Scientist: The starting design is a 66-residue helical minibinder against a helix-turn-helix type 11 domain-containing protein from Fulvivirga.

Target: MKFEQYLKNIERLDQLIRLKNTGCPDSLASRLHLSRSTLYRYLDLMKSMGAPITYDLFRESFIYEYPVNFAMGFHEVYCPEEHPFCLEANTF

Starting design: SNYAFLKNPRMRLKFLLLLYKILRGELDEETLREIYEVVLGFPDEEIEEEDKEAVAEVRREIAAEQ

Modelled complex:
Amino acid sequence: MKFEQYLKNIERLDQLIRLKNTGCPDSLASRLHLSRSTLYRYLDLMKSMGAPITYDLFRESFIYEYPVNFAMGFHEVYCPEEHPFCLEANTF
Amino acid sequence: SNYAFLKNPRMRLKFLLLLYKILRGELDEETLREIYEVVLGFPDEEIEEEDKEAVAEVRREIAAEQ
């Protein structure tokens, strides 16, 4: 199903943005085999799902303004006070 | 993976509505057919209030193609 291809592109973007390693827009589009316009449509889709995407000129990367997880949209991450797992899972 | 939300029919509907709105020009015919089938067949009583307008818009566009 082509539906999976759309999700695959979102997942790849999420991974690169989370790692602050997308490169500039033209490089990112080329890496993903997308046109620049199609790349920005995917970024708009992710923003519509709640992703706080911005572009960091010094890193030459799209980044998240604050930590999020993708689980039916992008949700802000915070740490339950009691759990060491939270410190490792939620500090990106 | 992060795809577990697609097993939830309401979440699948929401994602397909966003694809239609934002990626319309990029959607292949098979994906459009799936969107139409899901939107037309979704039980009205299960459509959340925030999604009703988007569902109605897609349904009107399907009817206009008849």

How does it sit?

Colleague: Mainly through its first two helices. Binder Phe15 rests among target Phe3, Leu7, Ile10 and Met49, flanked by binder Phe5, Leu6 and Leu19. Further along helix 2, binder Ile22, Leu23 and Glu26 meet the target helix carrying Thr38, Arg41 and Tyr42. All structures and binding effects here are computed, not measured.

Scientist: What does K14F/L19F/L23Y/E26W do?

Colleague: The predicted effect is negative, with no reliable pose. Binder Leu19 lies against target Phe3 and Tyr6, and binder Glu26 hydrogen-bonds to target Thr38. Bulky rings may crowd this face, though no single substitution can be blamed.

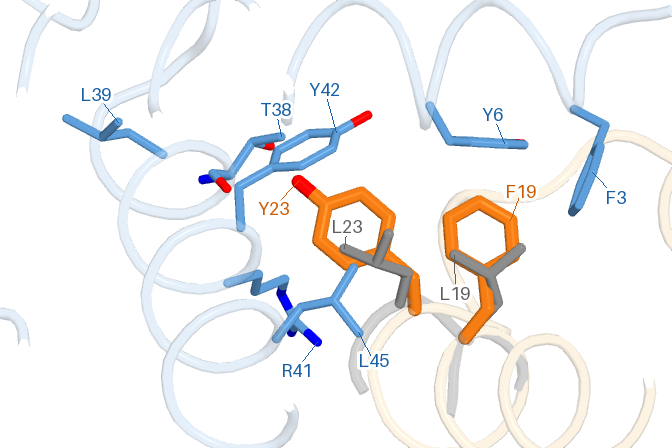
L23Y and L19F overlaid on the parent pose near target Phe3, Tyr6, Arg41 and Tyr42, with old side chains gray, new ones orange and target residues blue. Each close-up shows one of several predicted models, with close polar atoms joined by dashes; some don't hold up in repeat predictions, and the text doesn't count them.

Scientist: And Y3M/E26Y?

Colleague: It is predicted to bind more weakly, and its placement is uncertain. The parent's Tyr3 and Glu26 hydrogen-bond to target Glu11 and Thr38, respectively; disturbing either could matter.

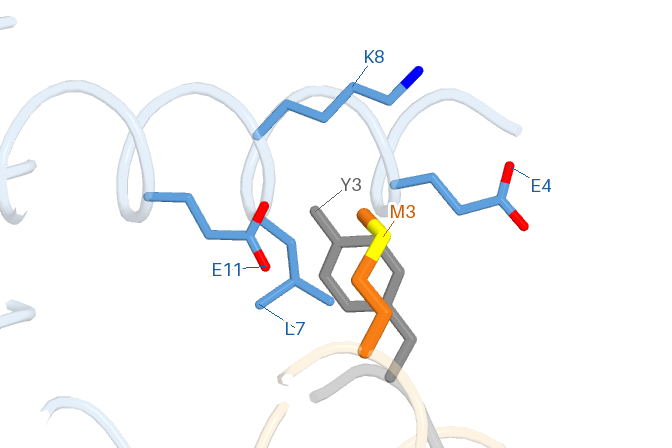
Y3M near target Leu7 and Glu11.

Scientist: What about E30D?

Colleague: Predicted binding is essentially unchanged. Neither acid at this helix 3 position contacts the target consistently.

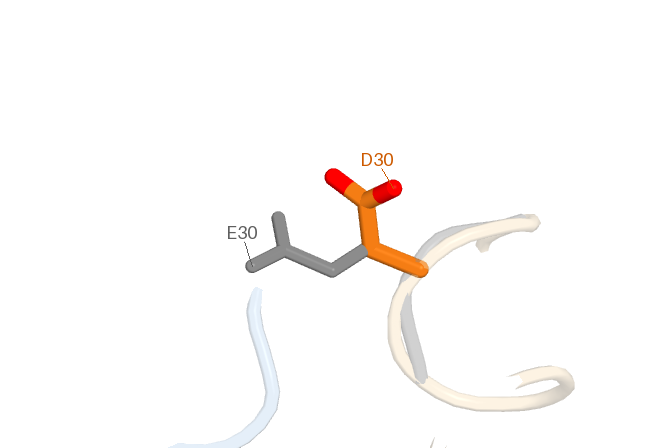
E30D, with no target residue close enough to draw.

Scientist: K14V?

Colleague: The predicted effect is neutral. Valine removes a charge from helix 2 but, like the lysine, makes no lasting target contact.

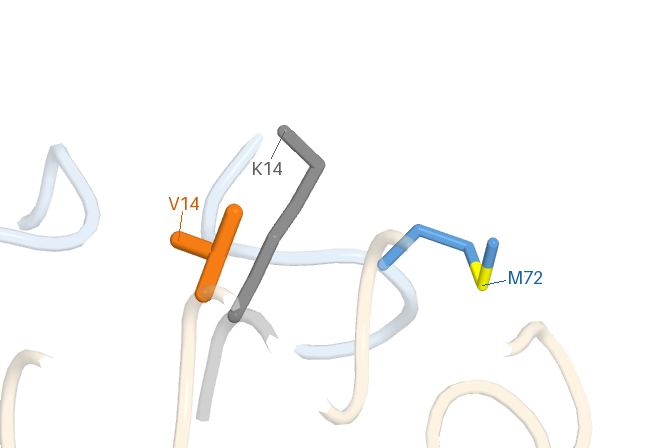
K14V near target Met72.

Scientist: How does L6F fare?

Colleague: It is predicted to bind about as tightly. Leucine and phenylalanine both cover target Phe3 and Leu7, so this helix 1 position seems to accept either hydrophobic shape. The starting design remains the parent sequence.

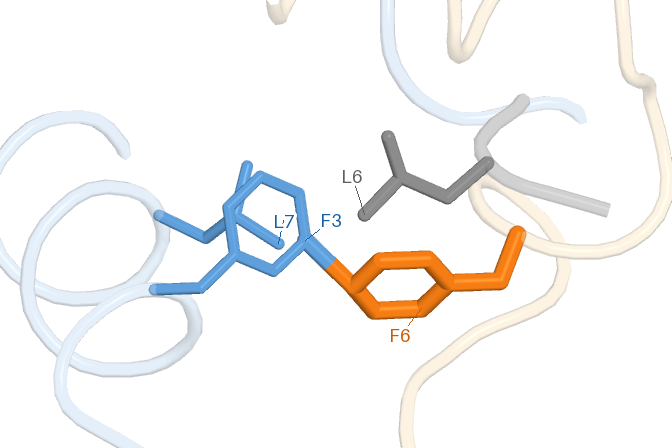
L6F beside target Phe3 and Leu7.

Scientist: What happens with L23M/G25E?

Colleague: This is predicted to boost binding, and it becomes the parent sequence. Flexible binder Met23 keeps leucine's contacts with target Arg41 and Tyr42 and also reaches target Tyr6. Binder Glu25 only grazes target Arg41, while binder Glu26 gains a salt bridge to it. Together these may outweigh binder Asp28 losing its hydrogen bonds to target Tyr6.

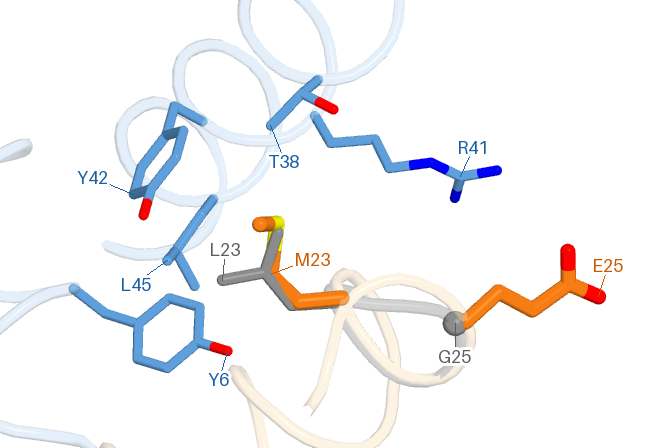
L23M and G25E near target Tyr6, Arg41 and Tyr42.

Scientist: And Y3F/I22A/M23A/T31V?

Colleague: The predicted effect is strongly negative, and no dependable pose emerges. Alanines would strip away much of the packing that binder Ile22 and Met23 provide around target Arg41, Tyr42 and Leu45. Binder positions 3 and 31 also lose their hydroxyls, so the cause may be shared.

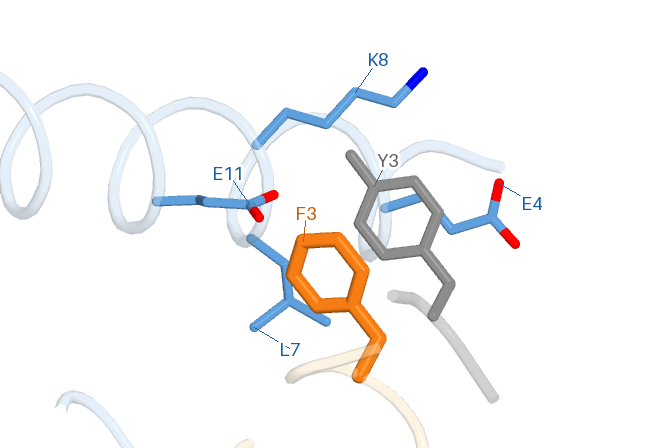
Y3F near target Leu7 and Glu11.

Scientist: What about L16F/L18F?

Colleague: This variant is predicted to bind more weakly. Binder position 16 still touches target Phe3, but position 18 trades target Ser48 for Arg41, Tyr42 and Leu45. The pose shifts, separating binder Phe15 from target Met49 and binder Ile22 from target Asp44. The rings apparently gain contacts at the expense of existing ones.

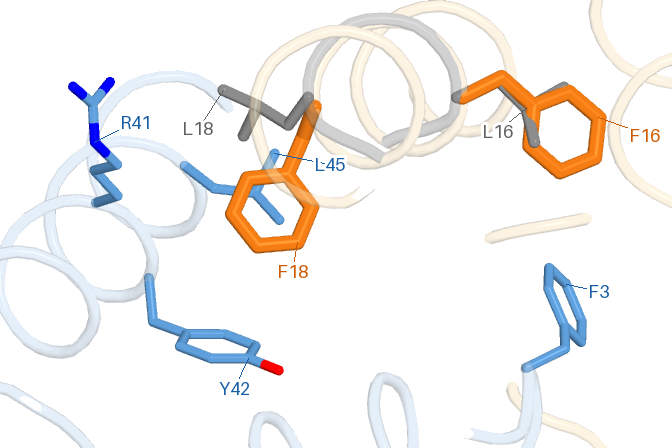
L18F and L16F near target Phe3, Arg41, Tyr42 and Leu45.

Scientist: What does E26D do?

Colleague: It is predicted to bind much more tightly and becomes the parent sequence. Aspartate, at the end of helix 2, keeps the salt bridge to target Arg41, the hydrogen bond to target Thr38 and the backbone hydrogen bond to target Tyr6. Binder Asp28 and Glu34 gain hydrogen bonds, while binder Ile22 loses one. The shorter acid may hold its partners with less flexibility, but the contacts don't fully explain the size of the gain.

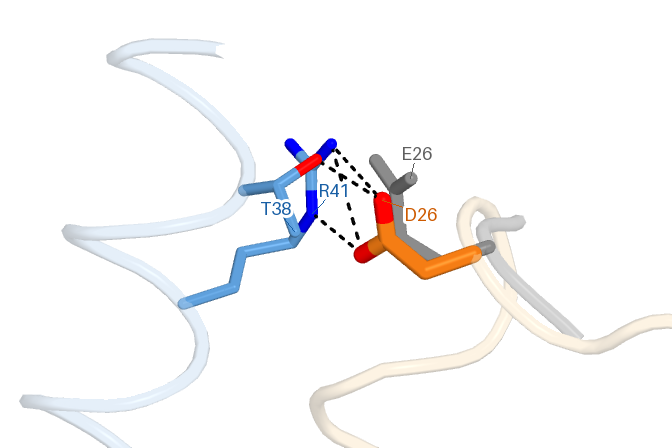
E26D beside target Thr38 and Arg41.

Scientist: How about Y3L/R12K/M23H/D26N?

Colleague: These substitutions are predicted to diminish binding sharply, leaving the pose unresolved. Neutral asparagine cannot form a salt bridge with target Arg41, histidine makes binder position 23 more polar, and leucine cannot replace binder Tyr3's hydrogen bond to target Glu11. Any could contribute.

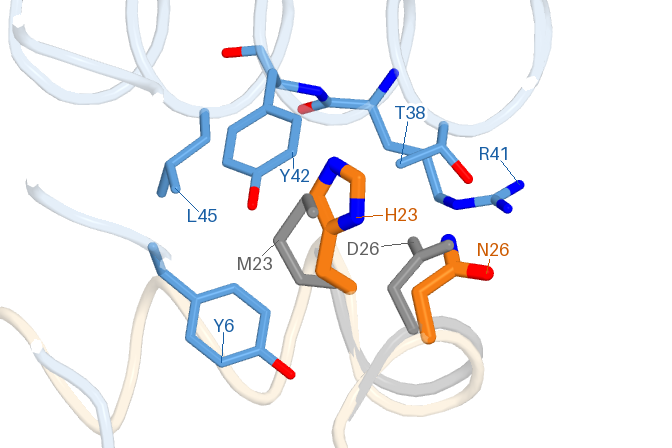
M23H and D26N overlaid on the parent pose near target Thr38, Arg41 and Tyr42.

Scientist: And S1L/Y3F/M23A/D26E?

Colleague: The predicted effect is negative. The pose moves, with binder Leu1 and Phe3 both reaching target Phe70. However, binder Ala23 no longer covers target Arg41 and Tyr42, and binder Glu26 keeps only its hydrogen bond to target Thr38. Extra packing near the N-terminus seemingly fails to compensate.

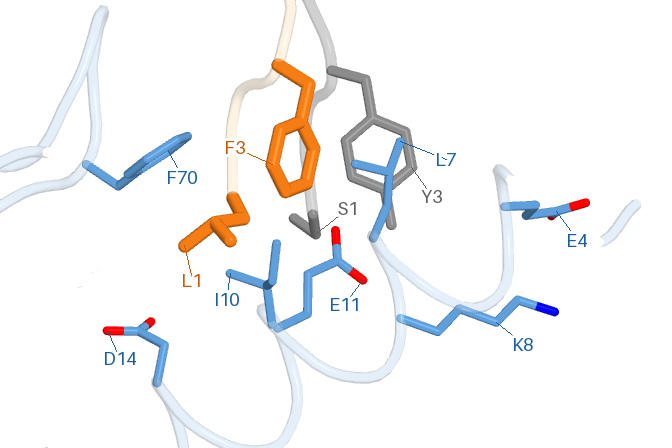
Y3F and S1L near target Leu7, Glu11, Asp14 and Phe70.

Scientist: What about L16A/L18K/K21R/E53K?

Colleague: The predicted effect is positive, making this the parent sequence. Binder Lys18 hydrogen-bonds to the backbone of target Ser48, which leucine merely touched, and lies against target Met49. That suits a long nonpolar stem with a polar tip. Binder Ala16 still meets target Phe3, binder Arg21 brushes target Ser48, and binder Lys53 makes no stable contact. Lysine 18 is a plausible contributor, but isn't tested alone.

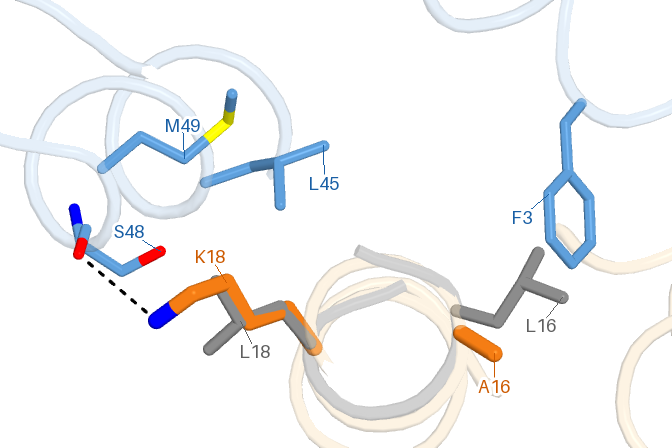
L18K and L16A near target Phe3, Ser48 and Met49.

Scientist: How does N2V/F15M/E25L/E34R fare?

Colleague: It is predicted to bind far more weakly. Binder Met15 loses the ring's contacts with target Ile10 and Met49. Binder Val2 lacks asparagine's hydrogen bonds to target Glu11 and Phe70, binder Leu25 gives up glutamate's salt bridge to target Arg41, and binder Arg34 leaves target Phe3. The losses probably add up.

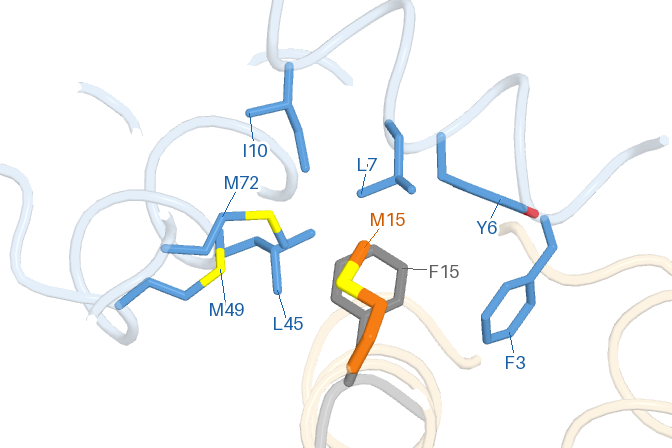
F15M among target Phe3, Leu7, Ile10 and Met49.

Scientist: L6T/F15D/L27M/E30N?

Colleague: The predicted effect is heavily negative, without a trustworthy pose. Aspartate would put a charge in the hydrophobic site that binder Phe15 fills, and threonine offers target Phe3 and Leu7 less nonpolar surface than binder Leu6. Both are likely costs, though unproven individually.

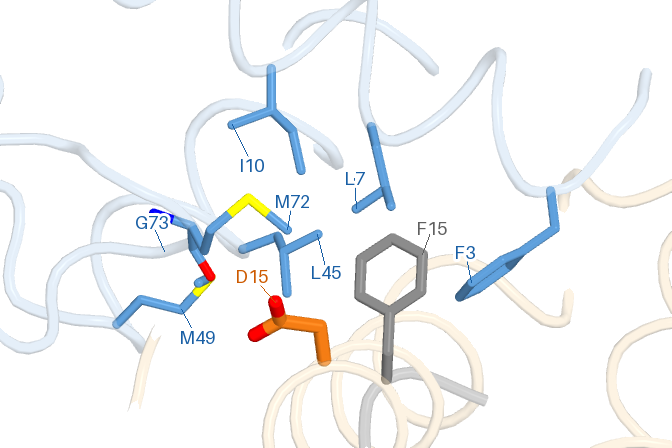
F15D among target Phe3, Leu7, Ile10 and Met49.

Scientist: What does K18R/V58I do?

Colleague: Predicted binding hardly changes, so the parent sequence stays. Like lysine, binder Arg18 hydrogen-bonds to target Ser48 and touches Met49; it also reaches target Leu45. Binder position 58, in helix 4, stays out of contact.

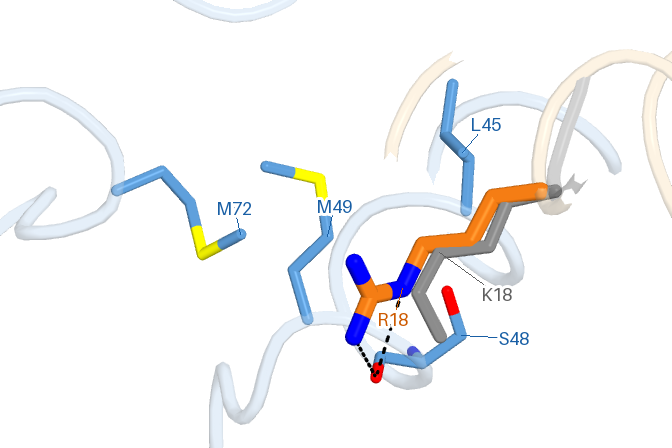
K18R beside target Leu45, Ser48 and Met49.

Scientist: And F15H/D26N?

Colleague: This pair is predicted to diminish binding greatly, with no convincing pose. Histidine keeps a ring at binder position 15 but brings polar atoms into hydrophobic surroundings, while asparagine removes the charge facing target Arg41. Either could be responsible.

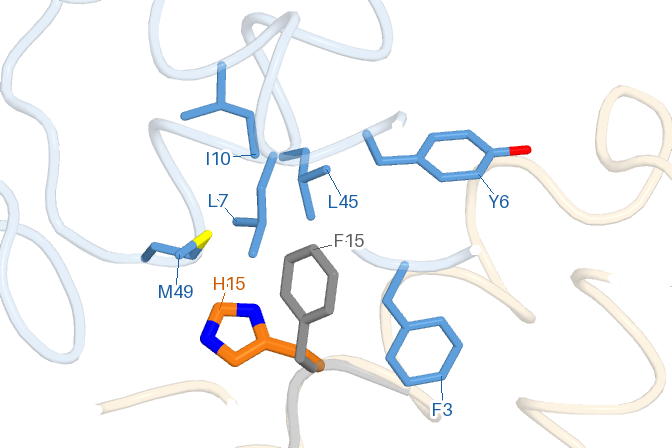
F15H overlaid on the parent pose near target Phe3, Leu7, Ile10 and Met49.

Scientist: What about Y3F/M23A?

Colleague: It is predicted to bind much more weakly, and its position is uncertain. Binder Tyr3 touches target Glu4 and Leu7, while binder Met23 spans target Tyr6, Arg41, Tyr42 and Leu45, beyond alanine's reach. Lost methionine packing is a reasonable explanation, but these substitutions always appear together.

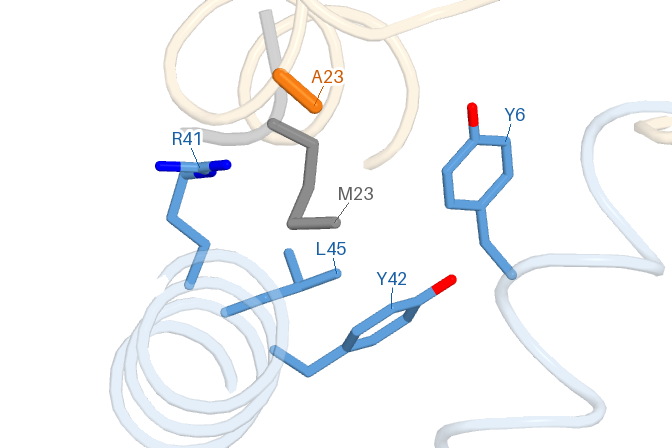
M23A overlaid on the parent pose near target Tyr6, Arg41, Tyr42 and Leu45.

Scientist: Which design comes out best?

Colleague: The one carrying L16A/L18K/K21R/L23M/G25E/E26D/E53K. It is predicted to bind far more tightly than the start, with a confidently modelled interface.

Final design: SNYAFLKNPRMRLKFALKLYRIMREDLDEETLREIYEVVLGFPDEEIEEEDKKAVAEVRREIAAEQ

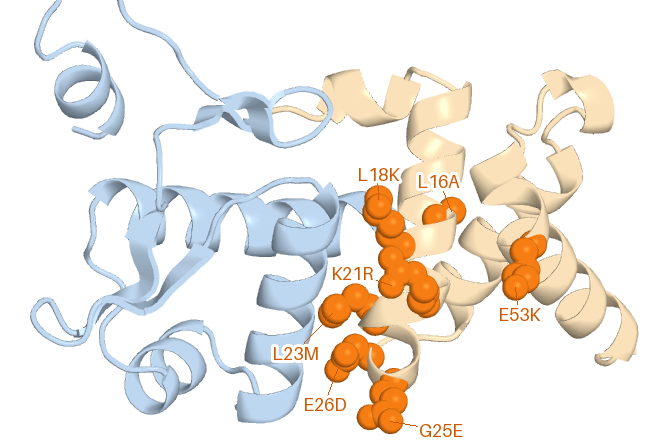
The final complex, with the target pale blue, the binder pale orange and side chains that differ from the start as orange spheres.

Scientist: So what does this target want from a binder?

Colleague: The predictions favor hydrophobic cover over target Phe3, Tyr6, Leu7, Ile10 and Met49, from binder Phe15, Leu19 and either leucine or phenylalanine at position 6. Binder Ile22 and Met23 extend it toward target Leu45 and Tyr42. At the edges, they favor acids facing target Arg41, binder lysine or arginine at 18 near target Ser48, and the original Asn2 and Tyr3. Aspartate at binder position 26 has the clearest individual support.

On the evidence of combined substitutions, they disfavor replacing binder Phe15, shrinking 22 or 23 to alanine, neutralizing 26, or crowding the contact face of helix 2 with additional aromatic rings.